Editing a helical minibinder against an ACT domain-containing protein

The target is an ACT domain-containing protein from unclassified Gammaproteobacteria. Its site is the face of a beta sheet, together with neighboring loops, and a 68-residue minibinder lays two helices across it.

Target sequence: MKKIILSVLGHDRPGILAAVSELLLVNGCNIENASQTILQSVFGSLLLVTLPEDLSPDTLRSRMSATLSGMALDIFIKEFPSSLVQEPVVQPTEAFILTAFGPDQPGLVSAVSRCVANHGINISNLRAVFKGGNEPGDNVMIFEVDIPVGVDLKQVNNDLDKIAVRLNLTINLQHRGIFNAMNRI

Starting binder: MSRRRRRRRRRRRERLVIEFIEEFAEEMIEEFMEGPDIDEETKERIAAIIRILARQAMASVPIFAETL

Modelled complex:
Amino acid sequence: MKKIILSVLGHDRPGILAAVSELLLVNGCNIENASQTILQSVFGSLLLVTLPEDLSPDTLRSRMSATLSGMALDIFIKEFPSSLVQEPVVQPTEAFILTAFGPDQPGLVSAVSRCVANHGINISNLRAVFKGGNEPGDNVMIFEVDIPVGVDLKQVNNDLDKIAVRLNLTINLQHRGIFNAMNRI
Amino acid sequence: MSRRRRRRRRRRRERLVIEFIEEFAEEMIEEFMEGPDIDEETKERIAAIIRILARQAMASVPIFAETL
């Protein structure tokens, strides 16, 4: 994956960093670090960004120029040489099962997906499992997730609990080995 | 020994990342100094903000170099 350093400079106005951030996220980029400051009406930002495999820095520059043209911004991009972009460290992950029980709620998948993505967690599979019967709210959603070693699971569970309260759901996160033993599949 | 070698590699990579950020900052400043006809006070402000941003990024290198 390509990594870049990106800077945006110009006359300060509301919404510059928000517009930049949204454009990057819509294009599948990950913002690793961001700083900004304002000095005497000049806005400046500096971001470290990871690009998806199918996006070149030149294409990103063109899209940023087109999208941000009405803001009179100067955009600087430099790609990190591959020698600085890490040693290939296979990030070890552990497989977990995230289950969501409760009423069929619009936005359940979106809310869970956003939450786990914010913690660097990938969803490798998603399926719906009905418990039987024909009653509303007898839905089970099962997310198979790969959690990087070192992720703060307590913080993940706290964020999932907030979603569960908001959407009137029961959400559990279990190591796959424990899940399989309890369900005897 | 492998712990000492791992620490030495990390410190070297952090130093190279810092140098990369410094180089990027100087390149930006150079482009503004050579670019459109901007008054000297505005050029000085732009150079100052680029240096502030670069210092902030360099101070964060131990944190984000692990994800780089």

All structures and binding outcomes here are computer predictions, with nothing measured. Each variant is compared with the parent sequence, meaning the best design so far. Edited residues always belong to the binder, and the residues they contact belong to the target.

The first variant has valine in place of Ile49, which reaches from the second helix to Thr37, Leu39, Val42, Phe43 and Gly44. The predicted consequence for complex formation is a gain. Val49 keeps only Leu39 and Val42, so the shorter branched side chain may simply fit this hydrophobic patch with less crowding. Valine is carried forward.

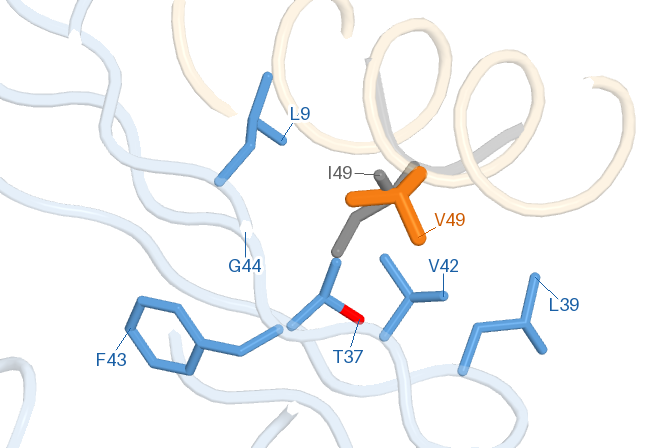
Valine in place of Ile49 near target Thr37, Leu39 and Val42, with the old side chain gray, the new one orange and target residues blue. Each close-up shows one of several predicted models, with close polar atoms joined by dashes; the description keeps to bonds found in a majority of the models.

Next comes histidine in place of Glu31, a first-helix residue lying against Phe76. Predicted affinity goes up. His31 keeps that contact, and the binder's Ile46 now reaches Val42. A ring plausibly suits Phe76 better than a carboxylate does, especially with the target's acidic Asp74 nearby. Histidine stays.

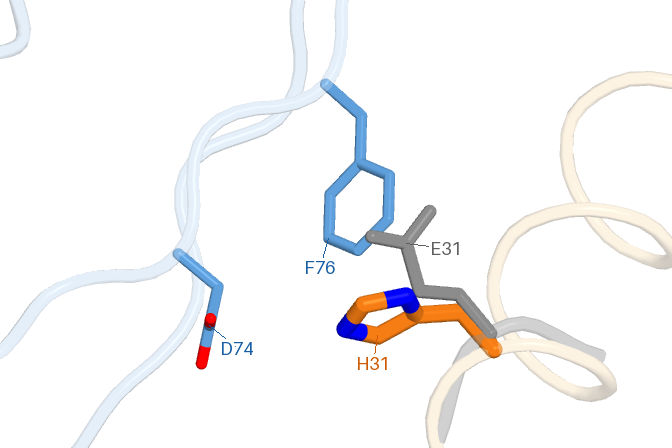
Histidine in place of Glu31, with target Asp74 and Phe76.

One variant combines methionine in place of Val17, which grazes Phe80 and Leu84, with phenylalanine in place of both His31, on Phe76, and Ile50, on Leu9. Modelled affinity is diminished versus the parent sequence. Met17 rests on Phe80 and both new rings keep the old partners, but the binder shifts. Added bulk may unseat the helices, though no single edit can be blamed.

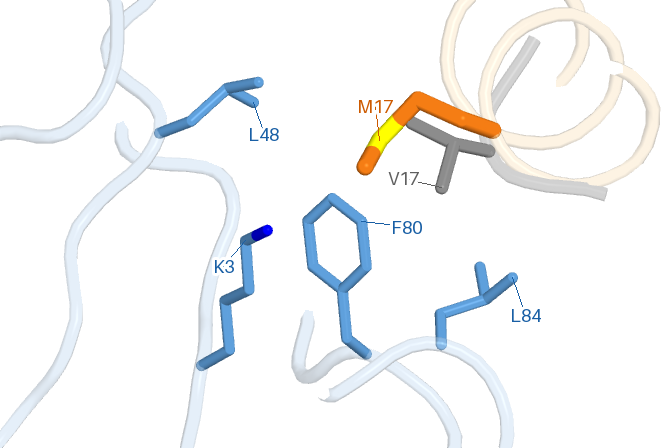
Methionine in place of Val17, with target Phe80 and Leu84.

Isoleucine goes in place of Phe32, which spans Leu9, Asp74 and Phe76 from the first helix. Computed affinity stands below that of the parent sequence. Ile32 reaches only Phe76, suggesting that hydrophobicity is not enough here without the length and flat face of the ring.

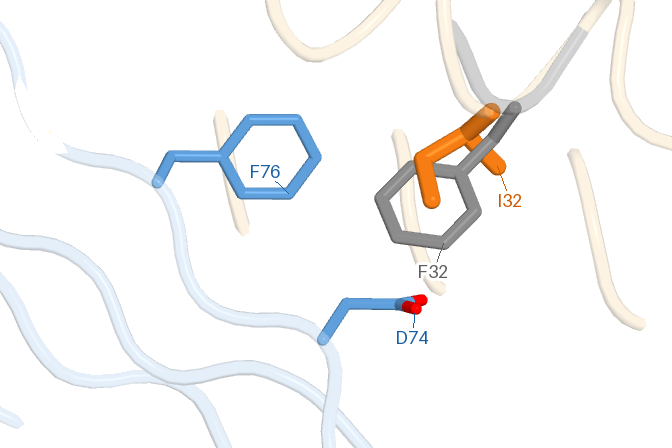
Isoleucine in place of Phe32, with target Asp74 and Phe76.

Here arginine in place of Met33, lysine in place of Ile46 and leucine in place of Thr67 are examined. Met33 has no lasting partner, Ile46 touches Val42, and Thr67 makes a backbone hydrogen bond to Lys3. Predicted binding is enhanced. Arg33 remains free, Lys46 forms a salt bridge with Asp74, and Leu67 keeps the backbone bond while adding contacts with Glu32, Asn33, Leu48 and Ala117. Either the charge pair or the wider packing could account for the gain, and all three edits are carried forward.

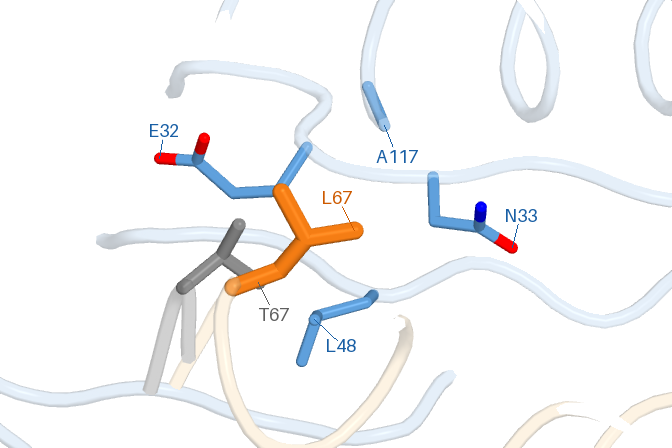
Leucine in place of Thr67, with target Glu32, Asn33, Leu48 and Ala117.

The next variant has lysine in place of Glu23, methionine in place of Phe24, glutamine in place of Met28 and leucine in place of Val49. Glu23 brushes Lys78, Phe24 covers Ile5, Ser7 and Phe76 through Lys78, Met28 lies on Ser7 and Phe76, and Val49 sits by Leu9, Leu39 and Val42. Relative to the parent sequence, the predicted association weakens greatly. The binder moves: Lys23 has no partner, Met24 loses Ser7 and Ile77, and Leu49 loses Leu9, while Gln28 hydrogen bonds to Ser7. Disrupted central packing is a likely cause, although the edits cannot be separated.

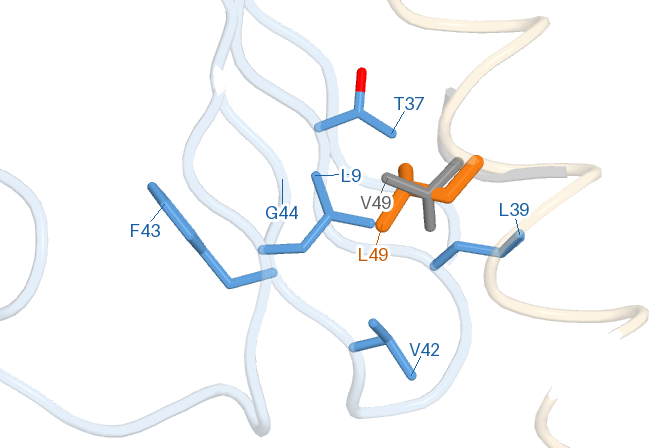
Leucine in place of Val49, with target Leu9, Thr37, Leu39 and Val42.

Leucine is put in place of Arg13, a first-helix residue that touches Leu84 and Gln86 and hydrogen bonds to the Leu84 backbone. For complex formation, the computed result is a loss. Leu13 retains only Gln86, probably because it lacks both the reach and the hydrogen-bond donor of arginine.

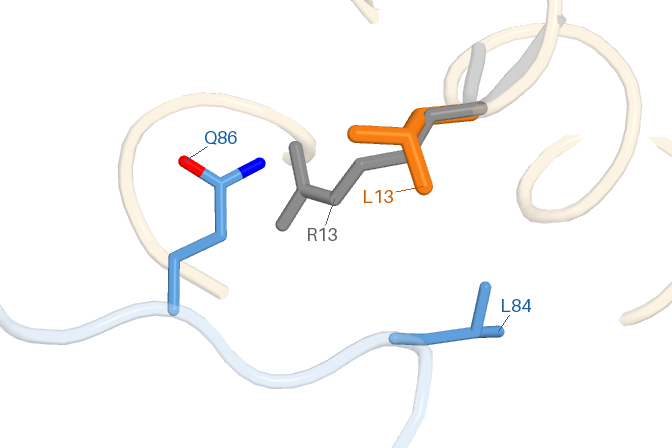
Leucine in place of Arg13, with target Leu84 and Gln86.

Another variant has serine in place of Asp39, glutamine in place of Ser60 and tyrosine in place of Phe64. Asp39 is a free loop residue, Ser60 hydrogen bonds to Arg114, and Phe64 contacts Asn33, Leu46, Leu48 and Phe80. Predicted affinity stays about the same. Ser39 is also free, Gln60 bonds to Asn33 and Ser35, and Tyr64 makes only glancing contacts. New polar bonds may offset looser packing. The parent sequence is kept.

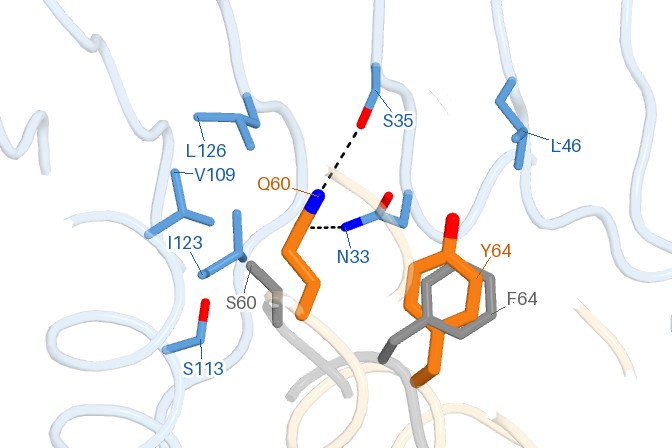
Tyrosine in place of Phe64 and glutamine in place of Ser60, with target Asn33, Ser35 and Leu46.

Asparagine goes in place of Glu26, a first-helix residue with no regular partner. The modelled affinity of the parent sequence is essentially retained. Asn26 finds no partner either, as fits a position outside the interface, and is not adopted.

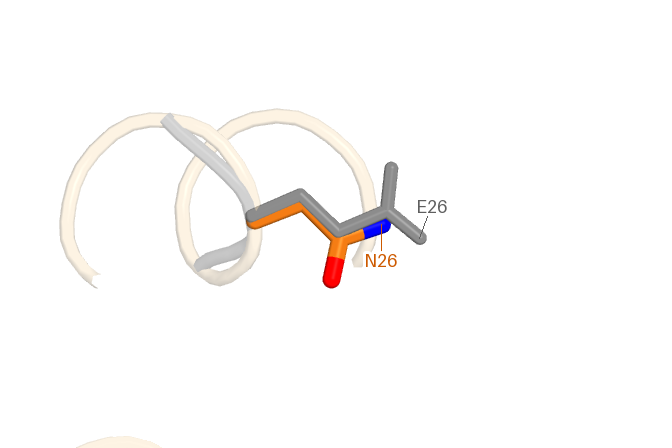
Asparagine in place of Glu26, with no target residue close enough to show.

Arginine is tried in place of Glu23, which only skims Lys78. Computed affinity stands about level with that of the parent sequence. Arg23 brings a positive charge near Lys78, but the position seems too peripheral for repulsion to matter much. Glutamate remains.

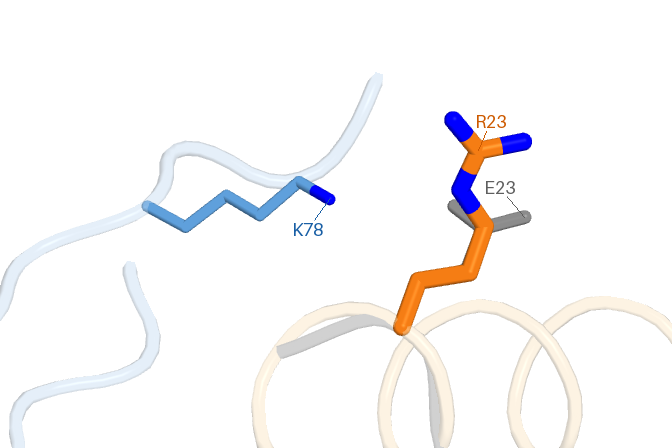
Arginine in place of Glu23, with target Lys78.

Leucine in place of Arg13, serine in place of Arg45 and alanine in place of Leu53 are examined together. Arg13 holds Leu84 and Gln86, Arg45 bonds to the Gln40 backbone and touches Val42, and Leu53 lies across Gln36, Thr37 and Gly44 through Leu46. Predicted binding is sharply diminished. No reliable arrangement of the complex emerges, so new contacts cannot be read. Leu13 is unfavorable alone, and shortening two second-helix contact residues probably compounds the damage.

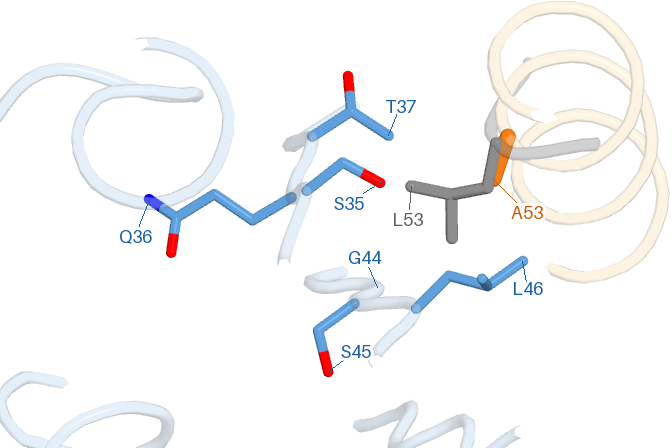
Alanine in place of Leu53, laid onto the parent's pose, with target Gln36, Thr37 and Gly44 through Leu46.

The next edits are glutamate in place of Arg9, arginine in place of Gln56, alanine in place of Val61 and tyrosine in place of Phe64. Arg9 and Val61 lack steady partners, Gln56 grazes Ser35 and Arg114, and Phe64 contacts Asn33, Leu46, Leu48 and Phe80. Relative to the parent sequence, the modelled association strengthens. Arg56 hydrogen bonds to Ser35 and the Gln36 backbone, Tyr64 keeps only Leu48, and Glu9 and Ala61 remain free. Arginine reaching the polar strand is the most visible explanation, but it is not tested alone. All four edits are carried forward.

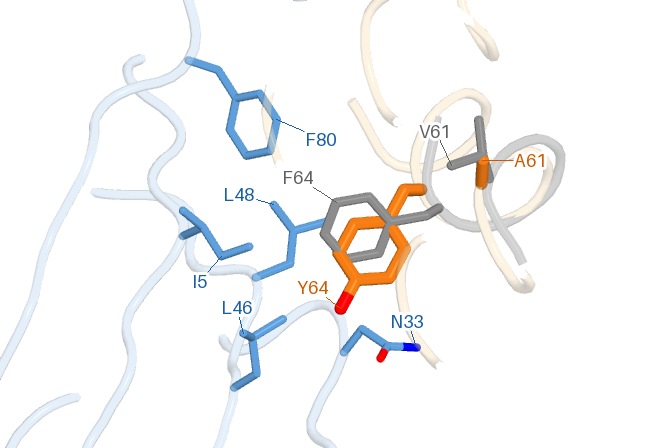
Tyrosine in place of Phe64 and alanine in place of Val61, with target Asn33, Leu46, Leu48 and Phe80.

A further variant has proline in place of the uninvolved Met1, isoleucine in place of Arg45, which contacts Gln40 and Val42, and threonine in place of Ile63, which brushes Asn33. The prediction for complex formation is no real difference. Pro1 and Thr63 have no steady contacts. Ile45 gives up the bond to the Gln40 backbone but adds packing on Leu39, perhaps an even trade. None is adopted.

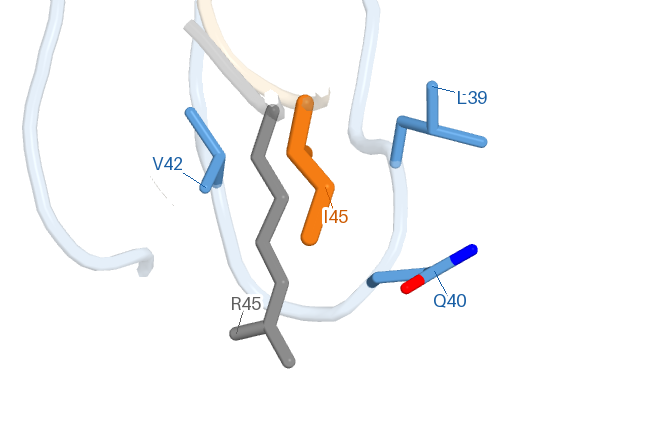
Isoleucine in place of Arg45, with target Leu39, Gln40 and Val42.

Then come tyrosine in place of Phe24, glutamate in place of Phe32, leucine in place of Lys46 and methionine in place of Leu68. Phe24 covers the strands around Ile5 and Phe76, Phe32 touches Asp74 and Phe76, Lys46 pairs with Asp74, and Leu68 meets Lys3, Phe80, Leu84 and the Gln86 backbone. Predicted affinity goes far down. Tyr24 adds hydrogen bonds to Ser7 and the Phe76 backbone, and Met68 keeps the old contacts. However, Glu32 sets a negative charge beside Asp74 while Leu46, now on Val42, removes the salt bridge. That double change around Asp74 is a plausible culprit.

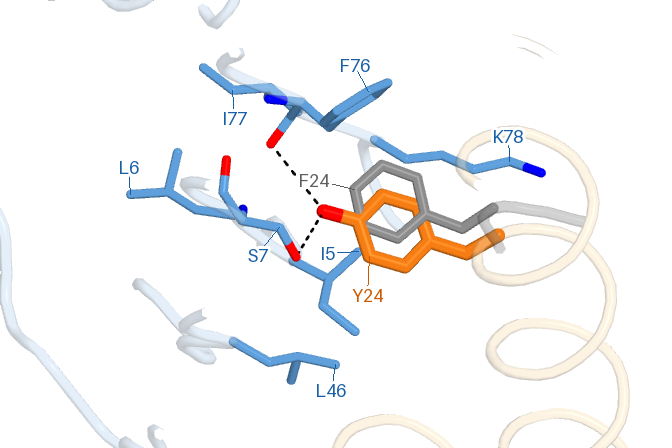
Tyrosine in place of Phe24, with target Ile5, Ser7, Phe76 and Lys78.

The following variant has threonine in place of Leu16, glutamine in place of both Glu27 and Ile63, and lysine in place of Met28. Leu16 rests on Leu84, Glu27 forms a salt bridge with Lys78, Met28 lies on Ser7 and Phe76, and Ile63 skims Asn33. Computed affinity is greatly diminished versus the parent sequence. Thr16 stays on Leu84, Gln63 meets Arg114, and Gln27 loses the bridge. Lys28 pairs with Asp74 and the binder's Glu23 picks up Lys78, but His31 leaves Phe76. New charge pairs apparently cannot make up for a more polar first-helix face.

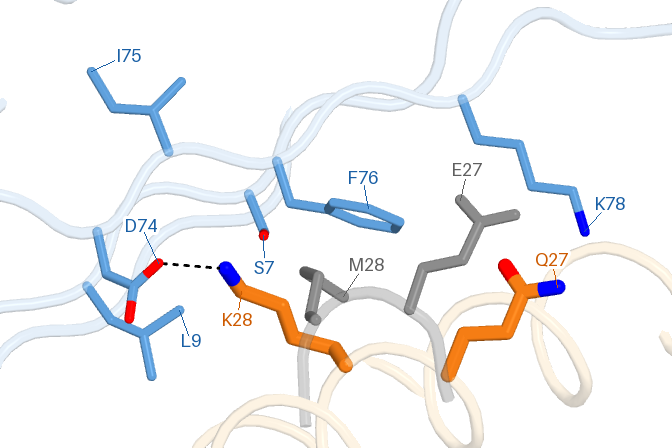
Lysine in place of Met28 and glutamine in place of Glu27, with target Ser7, Asp74, Phe76 and Lys78.

Arginine goes in place of Phe32, on Asp74 and Phe76, tyrosine in place of Ile52, on Thr37, and isoleucine in place of the terminal Leu68, on Lys3, Phe80, Leu84 and Gln86. Modelled affinity stands below that of the parent sequence. Tyr52 and Ile68 keep the old partners, with Ile68 adding Leu48, but Arg32 hardly reaches the target and the binder's Arg56 loses its hydrogen bonds. Either loss could contribute.

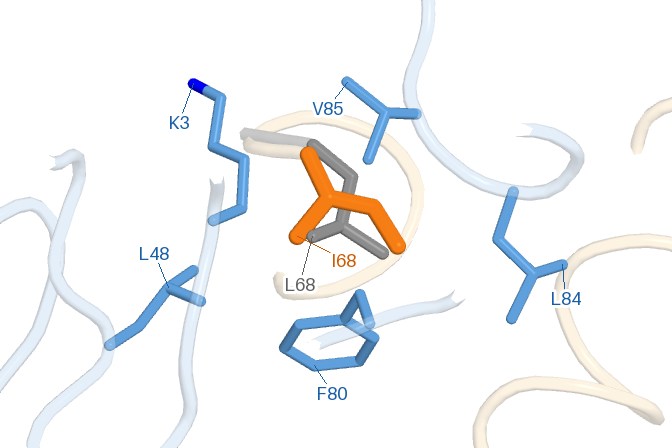
Isoleucine in place of Leu68, with target Lys3, Leu48, Phe80 and Leu84.

Here the edit is glutamate in place of Arg5, early in the first helix and without a steady partner. Predicted binding is largely unaffected. Glu5 also makes no lasting contact, which likely explains why reversing the charge matters so little. Arginine stays.

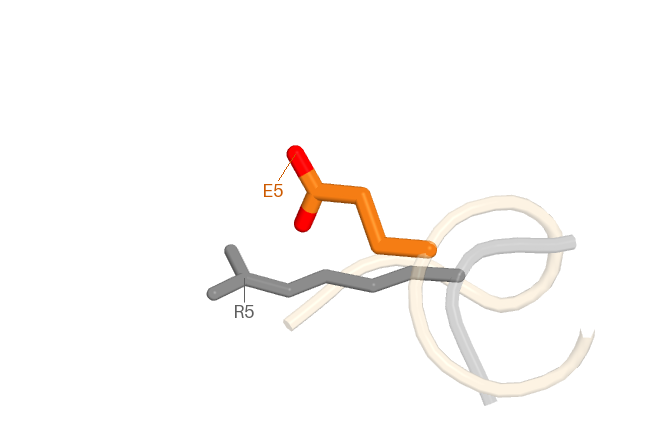
Glutamate in place of Arg5, with no target residue in range.

Threonine is tried alone in place of Ile63, which lightly touches Asn33 from the second helix. Relative to the parent sequence, the computed association hardly changes. Thr63 only brushes Asn33 and Asn118, consistent with a tolerant position at the rim, and is not adopted.

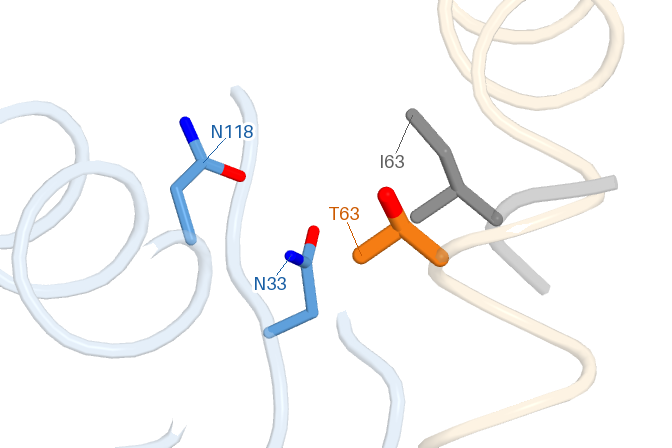
Threonine in place of Ile63, with target Asn33 and Asn118.

The best design therefore carries Glu9, His31, Arg33, Lys46, Val49, Arg56, Ala61, Tyr64 and Leu67. It is predicted to bind far better than the start, with a confidently modelled interface.

Best binder: MSRRRRRRERRRRERLVIEFIEEFAEEMIEHFREGPDIDEETKERKAAVIRILARRAMASAPIYAELL

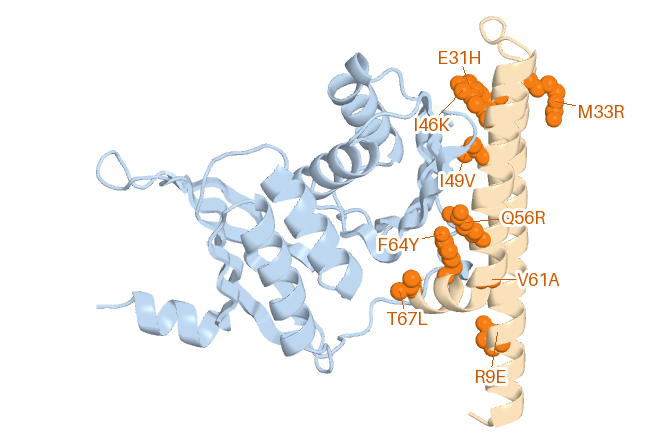
The final complex, with the target pale blue, the binder pale orange and side chains that differ from the start as orange spheres.

The predictions favor a largely hydrophobic first-helix face, with binder Phe20, Phe24, Met28, His31 and Phe32 covering the target's Ile5, Ser7 and the stretch from Asp74 to Pro81. On the second helix they favor a small valine at 49 against target Leu39 and Val42, with Ile50 on Leu9 and Leu53 on the sheet. Binder Leu67 and Leu68 add packing and backbone bonds at target Lys3 and Gln86.

Around this core, the favored design pairs binder Glu27 with target Lys78, Lys46 with Asp74, Arg56 with Ser35 and Gln36, and Arg13 with the Leu84 backbone. Binder positions 5, 23, 26 and 63 tolerate the edits tried. The clearest things to avoid, in these predictions, are giving up the ring at 32 or the arginine at 13. Evidence from combined edits also argues against replacing Phe24, making position 28 polar, shrinking Leu53 or placing an acid beside the target's Asp74.